A tryptophan in a loop of holo-[acyl-carrier-protein] synthase, the target, marks a binding site where several phenylalanines lie among charged side chains.

Target sequence: MIIGIGTDVVEMDRIASSIRRFGNRFLEKVLTRQERDHLPNHPTAYVAGRFAAKEACVKALGTGFSQGIWFQHIDVVSLDSGQPTIVLHGPALARSTSLDVHGIHISITHGRDIASAMVILEGK

Starting minibinder, 92 residues: MSRLEYLRETFSSMQFQYRVLKRREAISEALARSIKAQLDYFAEMFEKGKMGDPAIQAKFFELNSLLVDNFTLYKLERQLLGGEDDEEEEEQ

In silico complex, binder last:
């Protein structure tokens, strides 16, 4: 059963601007430690994809970034296949548990100008 | 909460986000005019009882996504600049 769906689209240039202005401080706000450990040399698409994924996730949870839920509570993790998945922590995990979420499905796409993501919360 | 109540609460949040973004000059004037025109359109759709139309809802949530993204980035960047008074953003 689908409990929630969220989508998000973000412009690459907006993310690039934040990276240019604030560097690692911005990256530390948006990305978890695990995500920063895999940061590519040209980071904009990677960061934009994860920003879109986390926005889509909190939309699917029905909260947005509110009530203590923030970027650090959402890990976007690549499986061995390269397929992304989400692991939730802290208040985001608590919200997911209260909704009886049993599965999280995610797709991330980026092109030249945008990154987009879709998150589906599944219950059983 | 009913679907209409959810849409109205979401719209109220969007109007607040727009006001903050505009007042703080966190978006361009061109983007602000575009967002304002769309907010006025949806205000009319609420008054006419047309928010049940799936096509109108789809466009509504597209605007919501744009506002949420810009508002999230504004808050992140404000924190990085040392923070300003957060009370205006918490009054809702």
């Amino acid at each position: 059963m689908i409990i929630g769906i969220g989508t998000d689209v973000v412009e690459m240039d907006r993310i690039a601007s934040s990276i240019r202005r604030f560097g690692n401080r911005f990256l530390e706000k948006v990305l978890t430690r695990q995500e920063r450990d895999h940061l590519p040399n040209h980071p904009t698409a990677y960061v934009a994809g994860r920003f879109a994924a986390k926005e889509a996730c909190v939309k699917a949870l029905g909260t947005g970034f509110s009530q203590g839920i923030w970027f650090q509570h959402i890990d976007v993790v690549s499986l061995d296949s390269g397929q992304p998945t989400i692991v939730l922590h802290g208040p985001a995990l608590a919200r997911s548990t209260s909704l009886d979420v049993h599965g999280i499905h995610i797709s991330i796409t980026h092109g030249r100008d945008i990154a987009s993501a879709m998150v589906i919360l599944e219950g059983k | 909460m009913s679907r209409l109540e959810y849409l109205r609460e979401t719209f109220s949040s969007m109007q607040f986000q727009y006001r903050v973004l505009k007042r703080r000059e966190a978006i361009s004037e061109a983007l602000a005019r575009s967002i304002k025109a769309q907010l006025d359109y949806f205000a009319e759709m609420f008054e006419k009882g047309k928010m049940g139309d799936p096509a109108i809802q789809a466009k509504f949530f597209e605007l919501n996504s744009l506002l949420v993204d810009n508002f999230t980035l504004y808050k992140l960047e404000r924190q990085l600049l040392g923070g300003e008074d957060d009370e205006e953003e918490e009054e809702q």

The binder initially docks through helix 3, with its Leu76 against that tryptophan, target Trp70. All structures and binding effects here are computed, not measured. Each variant is made from and compared with the incumbent, the best design so far, and every substitution is in the binder.

## Variant 1: L81I

Binder Leu81, on helix 3, rests against target Phe22. What does L81I do?

Predicted affinity holds level, and the starting design stays. Isoleucine still meets Phe22, which apparently accepts either shape, while binder Gln79 gains a hydrogen bond to target Lys29.

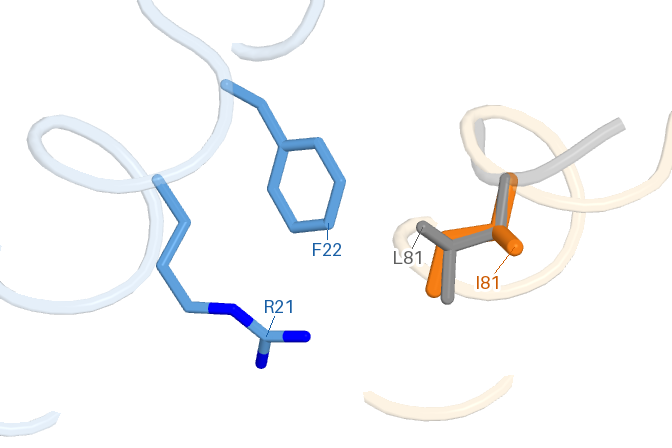
L81I beside target Arg21 and Phe22, with the old side chain gray, the new one orange and target residues blue. Here and below, any dashes link polar atoms that lie close in one sampled model; the discussion ignores those that don't recur across predictions.

## Variant 2: D69E and L80I

On helix 3, binder Asp69 touches target Phe51 near the like charges of Asp8 and Glu55. Binder Leu80 lies against target Phe22, Arg25, Phe26 and Lys29, its backbone hydrogen-bonded to Arg25. How do D69E and L80I fare together?

The pair ranks lower and is dropped. No reliable binding geometry emerges, so contacts cannot say which substitution is responsible.

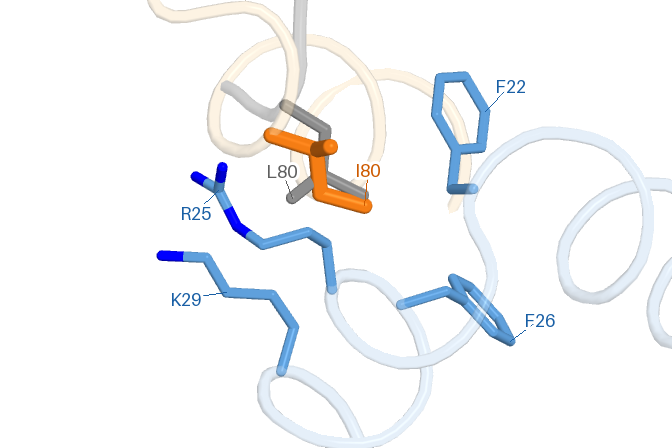
L80I with target Phe22, Arg25, Phe26 and Lys29.

## Variant 3: L76K and E77D

Binder Leu76 contacts target Lys29, Trp70 and Phe71. Its neighbor Glu77 forms salt bridges with target Arg14 and Arg21, hydrogen-bonds to Ser18 and touches Phe22. What follows from L76K with E77D?

The ranking is about the same, so the incumbent remains. Binder Lys76 meets target Phe26 and Phe51, while binder Asp77 has no stable partner. The binder shifts, and its Met1, Arg3 and Tyr6 reach target Leu99, Ile3 and Ala60 respectively, perhaps offsetting losses along helix 3.

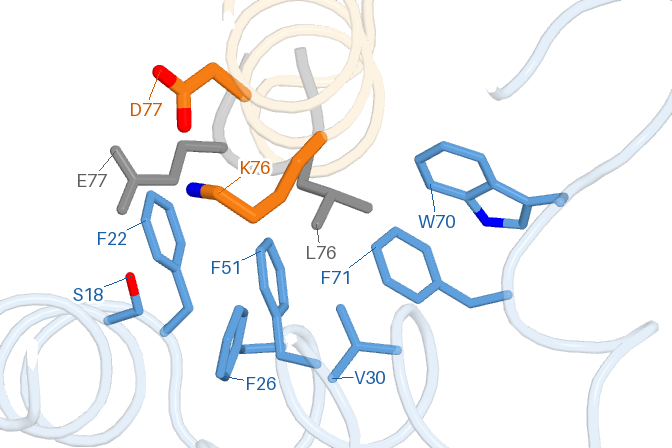
L76K and E77D with target Ser18, Phe22, Phe26, Phe51, Trp70 and Phe71.

## Variant 4: D69K and L76Q

D69K reverses a charge near target Asp8 and Glu55, and L76Q replaces the leucine on target Trp70 and Phe71 with an amide. What is the result?

The modelled interaction gets far weaker, and neither is kept. The binder has no dependable placement, so contacts cannot explain the loss or divide the blame.

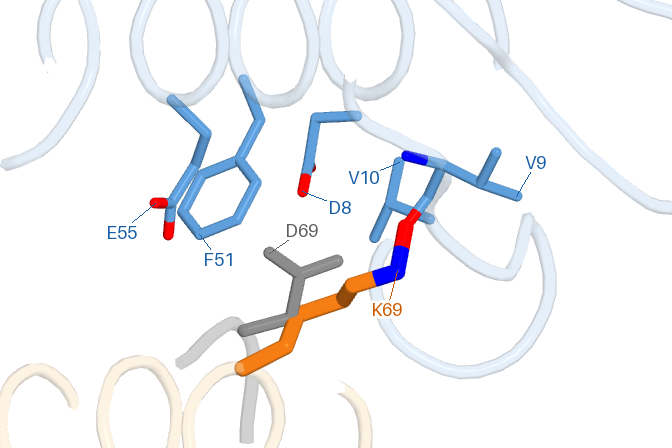
D69K with target Asp8, Val9, Val10, Phe51 and Glu55.

## Variant 5: L80I

Binder Leu80 still sits among target Phe22, Arg25, Phe26 and Lys29. What does L80I do alone?

It ranks higher and becomes the incumbent. Isoleucine keeps those neighbors, though the backbone hydrogen bond disappears and binder Leu76 leaves target Lys29. Branching nearer the backbone may fit better, but the contacts show no clear cause. Suspicion for variant 2 now falls on D69E.

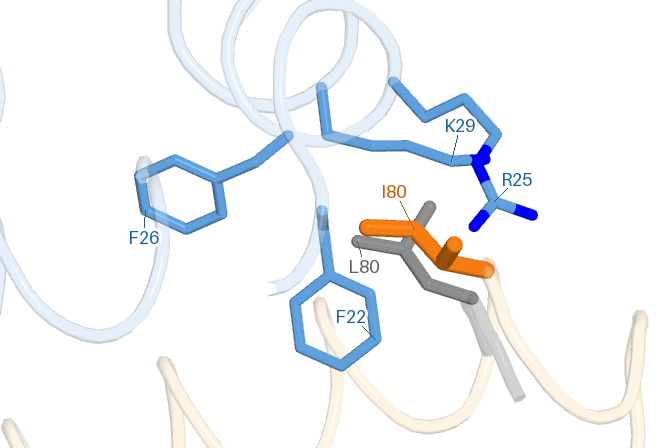
L80I among target Phe22, Arg25, Phe26 and Lys29.

## Variant 6: V68N

Binder Val68, on helix 3, only grazes target Glu55. Does the polar substitution V68N matter?

The predicted effect is neutral, and valine stays. Asparagine likewise just brushes Glu55, so its amide seems to add nothing.

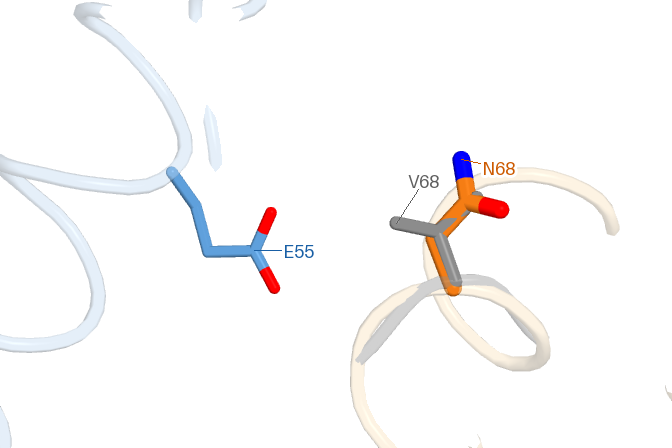
V68N beside target Glu55.

## Variant 7: N70Y

Binder Asn70, on helix 3, scarcely reaches target Arg14. How does N70Y compare?

Predicted affinity falls, and asparagine is retained. The tyrosine does lie against Arg14, but covering a charged group may cost more in lost hydration than the contact repays.

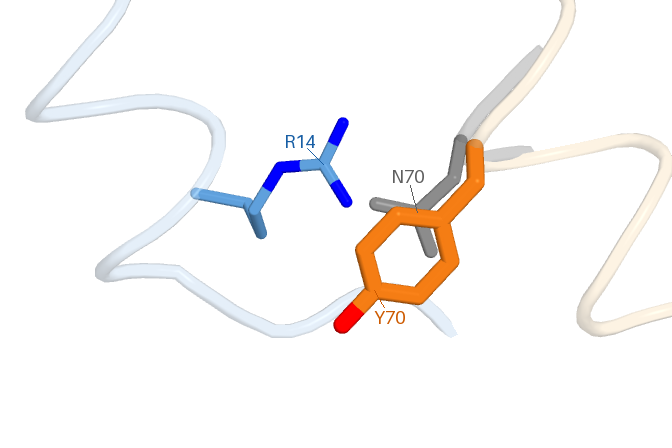
N70Y beside target Arg14.

## Variant 8: S12A and K75R

Neither binder Ser12, on helix 1, nor Lys75, on helix 3, makes lasting contact with the target. What do S12A and K75R bring?

The modelled interaction gets stronger, and both are carried forward. Binder Arg75 hydrogen-bonds to the backbone of target Phe65 and leans on Trp70, while binder Leu76 adds target Lys29, Val30 and Phe51. Arginine's flat guanidinium suits both carbonyls and aromatic rings. With binder Ala12 still unengaged, that is a plausible explanation, though neither substitution is tested alone.

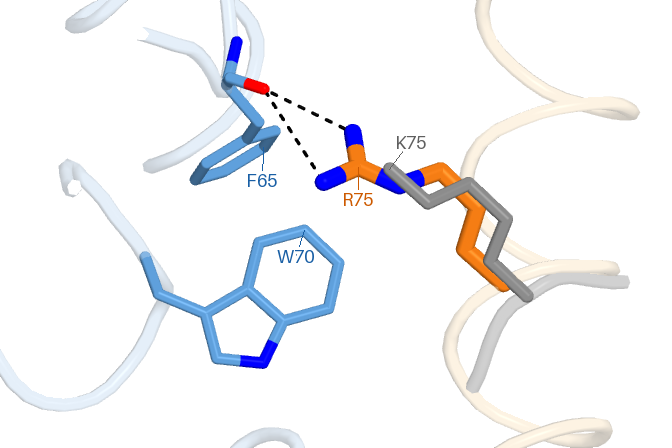
K75R with target Phe65 and Trp70.

## Variant 9: L76Q

Binder Leu76 now nestles among target Lys29, Val30, Phe51, Trp70 and Phe71. What does L76Q do by itself?

The predicted effect is negative, so leucine stays. Glutamine keeps only Lys29 and Phe71. Despite gains elsewhere, binder Thr72 loses packing and binder Arg75 loses its hydrogen bond to target Phe65. This largely hydrophobic pocket probably compensates an amide poorly for leaving water.

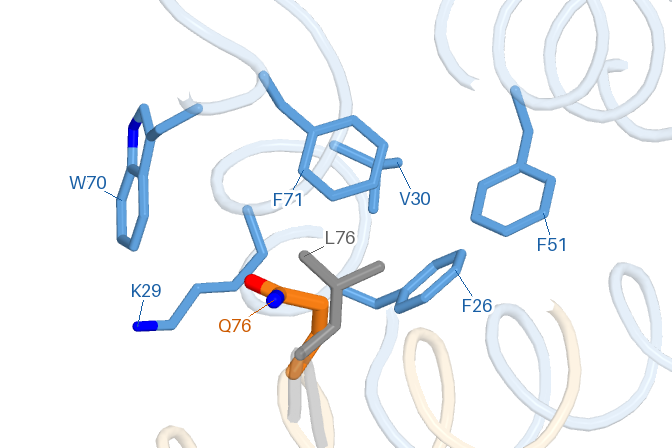
L76Q with target Phe26, Lys29, Val30, Phe51, Trp70 and Phe71.

## Variant 10: D69E

Binder Asp69 remains near the acidic target residues Asp8 and Glu55. How does D69E fare alone?

It ranks lower and is discarded, consistent with variant 2. Glutamate touches target Val10 but stays close to Asp8. The longer acid may be harder to accommodate beside a like charge.

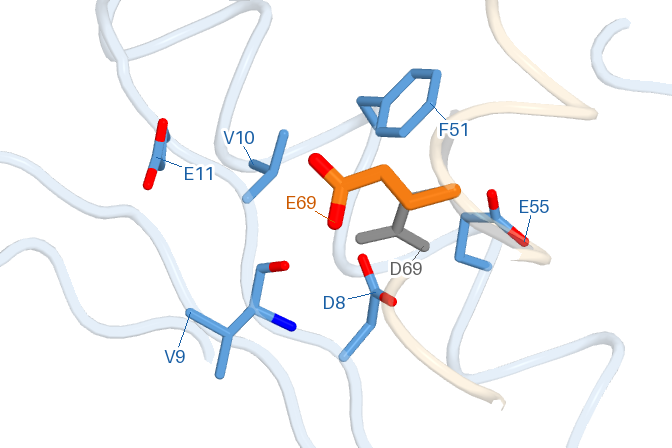
D69E with target Asp8, Val9, Val10, Glu11, Phe51 and Glu55.

## Variant 11: S65K

Binder Ser65, on helix 3, hydrogen-bonds to target Lys59. What happens with S65K?

The modelled interaction gets weaker, and serine stays. The new lysine bonds to target Thr7 instead. Replacing a hydrogen-bond acceptor with a long cation is probably unfavorable beside target Lys59.

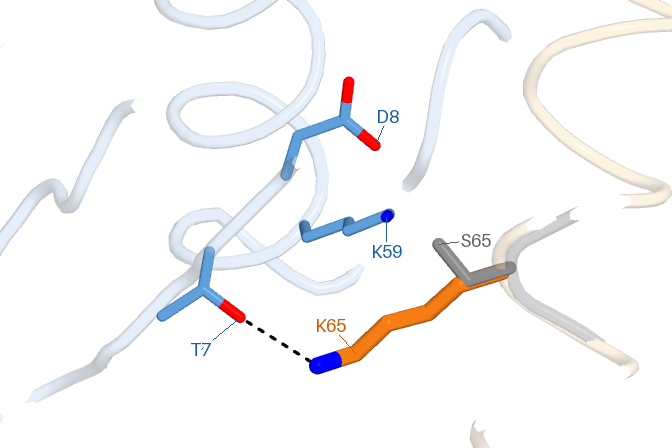
S65K with target Thr7, Asp8 and Lys59.

## Variant 12: N64Q

Binder Asn64, on helix 3, has no consistent target partner. What does one more methylene, through N64Q, do?

Predicted affinity rises sharply, giving a new incumbent. Glutamine lies along target Lys59 and hydrogen-bonds to its backbone. The binder repositions: its Met1 meets target Leu99, its Tyr6 bonds to the backbone of target Ala60, and its Glu9 forms a salt bridge with target Arg95. Binder Thr72 and Leu73 give up some aromatic contacts. The added reach probably stabilizes an orientation that also engages helix 1.

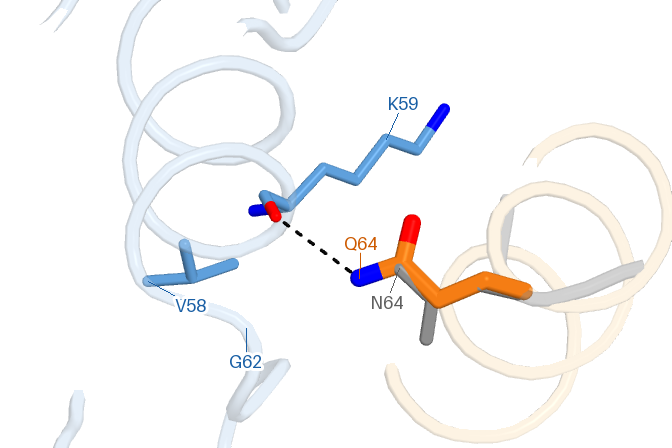
N64Q with target Val58, Lys59 and Gly62, the old binder laid onto the new pose.

## Variant 13: E90R

Binder Glu90, on helix 4, makes no persistent target contact. Does the charge reversal E90R register?

The ranking hardly moves, and the incumbent stands. Arginine finds no regular partner either, suggesting that this position lies outside the working interface.

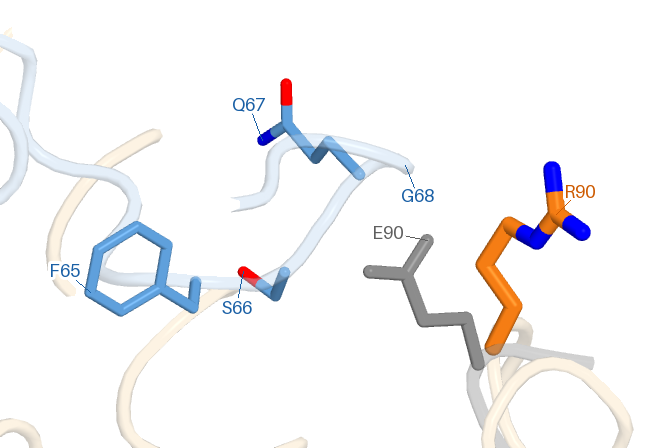
E90R with target Phe65, Ser66, Gln67 and Gly68.

## Variant 14: Y6Q

Binder Tyr6, on helix 1, hydrogen-bonds to the backbone of target Ala60. What comes of offering a different donor through Y6Q?

This variant ranks far lower and is rejected. Glutamine has no stable contact, and the binder shifts. Helix 3 gains contacts, but binder Met1, Glu9 and Thr10 release target Leu99, Arg95 and Gly62. Glutamine is probably too short and flexible to replace tyrosine.

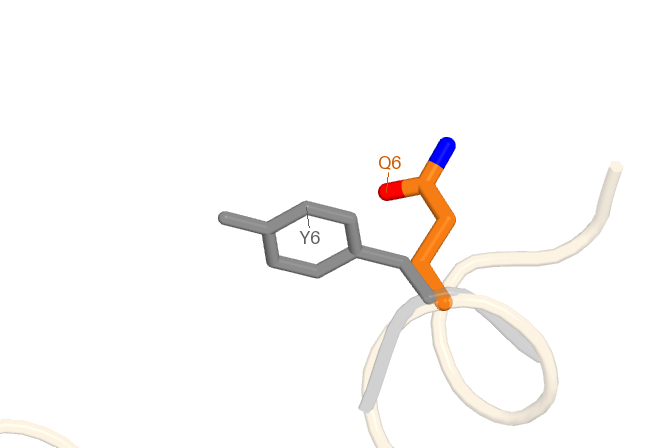
Y6Q, the old binder laid onto the new pose, with no target residue close enough to draw.

## Variant 15: Y6E

The incumbent's Tyr6 still bonds to target Ala60. How does the acidic substitution Y6E compare?

The predicted effect is strongly negative, so tyrosine stays. Glutamate holds no target residue, and the binder shifts, losing the same Met1, Glu9 and Thr10 contacts while helix 3 recovers some earlier ones. Since amide and acid fare alike, losing tyrosine likely matters more than adding charge.

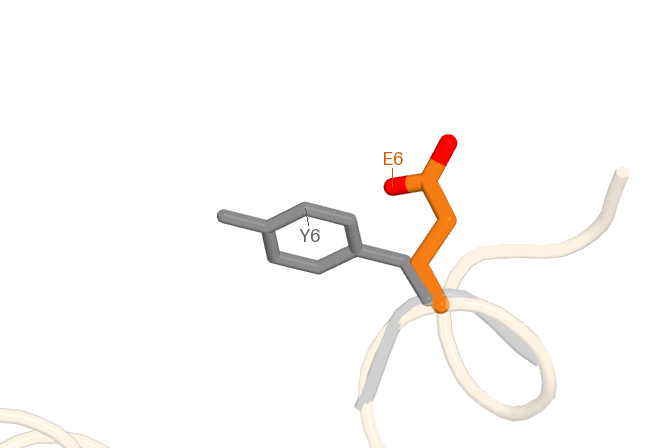
Y6E, the old binder laid onto the new pose, with no target residue within drawing range.

## Variant 16: R75W and L76Y

Binder Arg75 bonds to the backbones of target Phe65 and Ile69 and rests on Phe65 and Trp70. Binder Leu76 contacts target Val30, Phe51, Trp70 and Phe71. What do R75W and L76Y do among these rings?

Predicted affinity falls steeply, and neither is adopted. Binder Trp75 touches target Trp70 and Phe71 without the backbone bonds, while binder Tyr76 trades its pocket for target Phe26 and a hydrogen bond to Ser18. Lost bonds, excess bulk or both could be responsible.

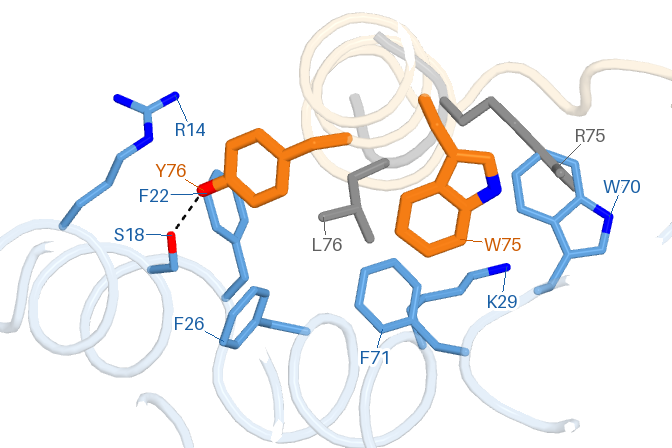
R75W and L76Y with target Ser18, Phe22, Phe26, Lys29, Trp70 and Phe71.

## The resulting design

The best design overall is variant 12, which carries S12A, N64Q, K75R and L80I. It ranks far higher than the start, with a confidently predicted interface.

Final sequence: MSRLEYLRETFASMQFQYRVLKRREAISEALARSIKAQLDYFAEMFEKGKMGDPAIQAKFFELQSLLVDNFTLYRLERQILGGEDDEEEEEQ

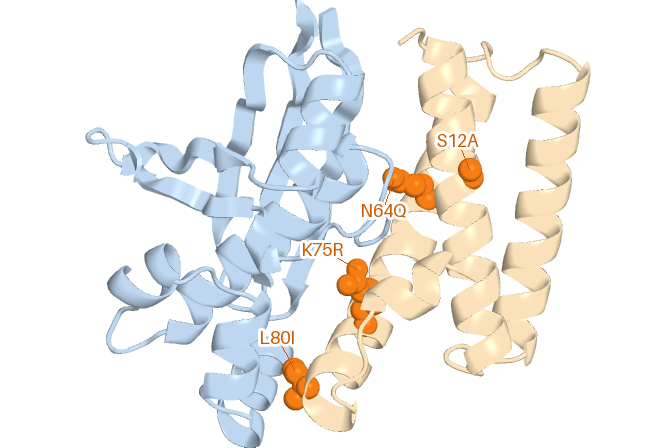
The final complex, with the target pale blue, the binder pale orange and side chains that differ from the start as orange spheres.

The predictions favor aliphatic side chains against the target's aromatic surface: leucine at binder position 76 for target Val30, Phe51, Trp70 and Phe71, isoleucine at 80 for target Phe22 and Phe26, and either at 81. They also favor donors long enough to reach the target's backbone: binder Gln64 for target Lys59, binder Tyr6 for target Ala60, and probably binder Arg75 for target Phe65 and Ile69. Compact polar residues suit the charged patch, where binder Ser65 and Asp69 engage target Lys59 and binder Thr72 bonds to target Glu55.

The binder substitutions predicted to be worth avoiding are glutamine or glutamate at 6, lysine at 65, glutamate at 69, tyrosine at 70, glutamine at 76, and large aromatics at 75 and 76 together.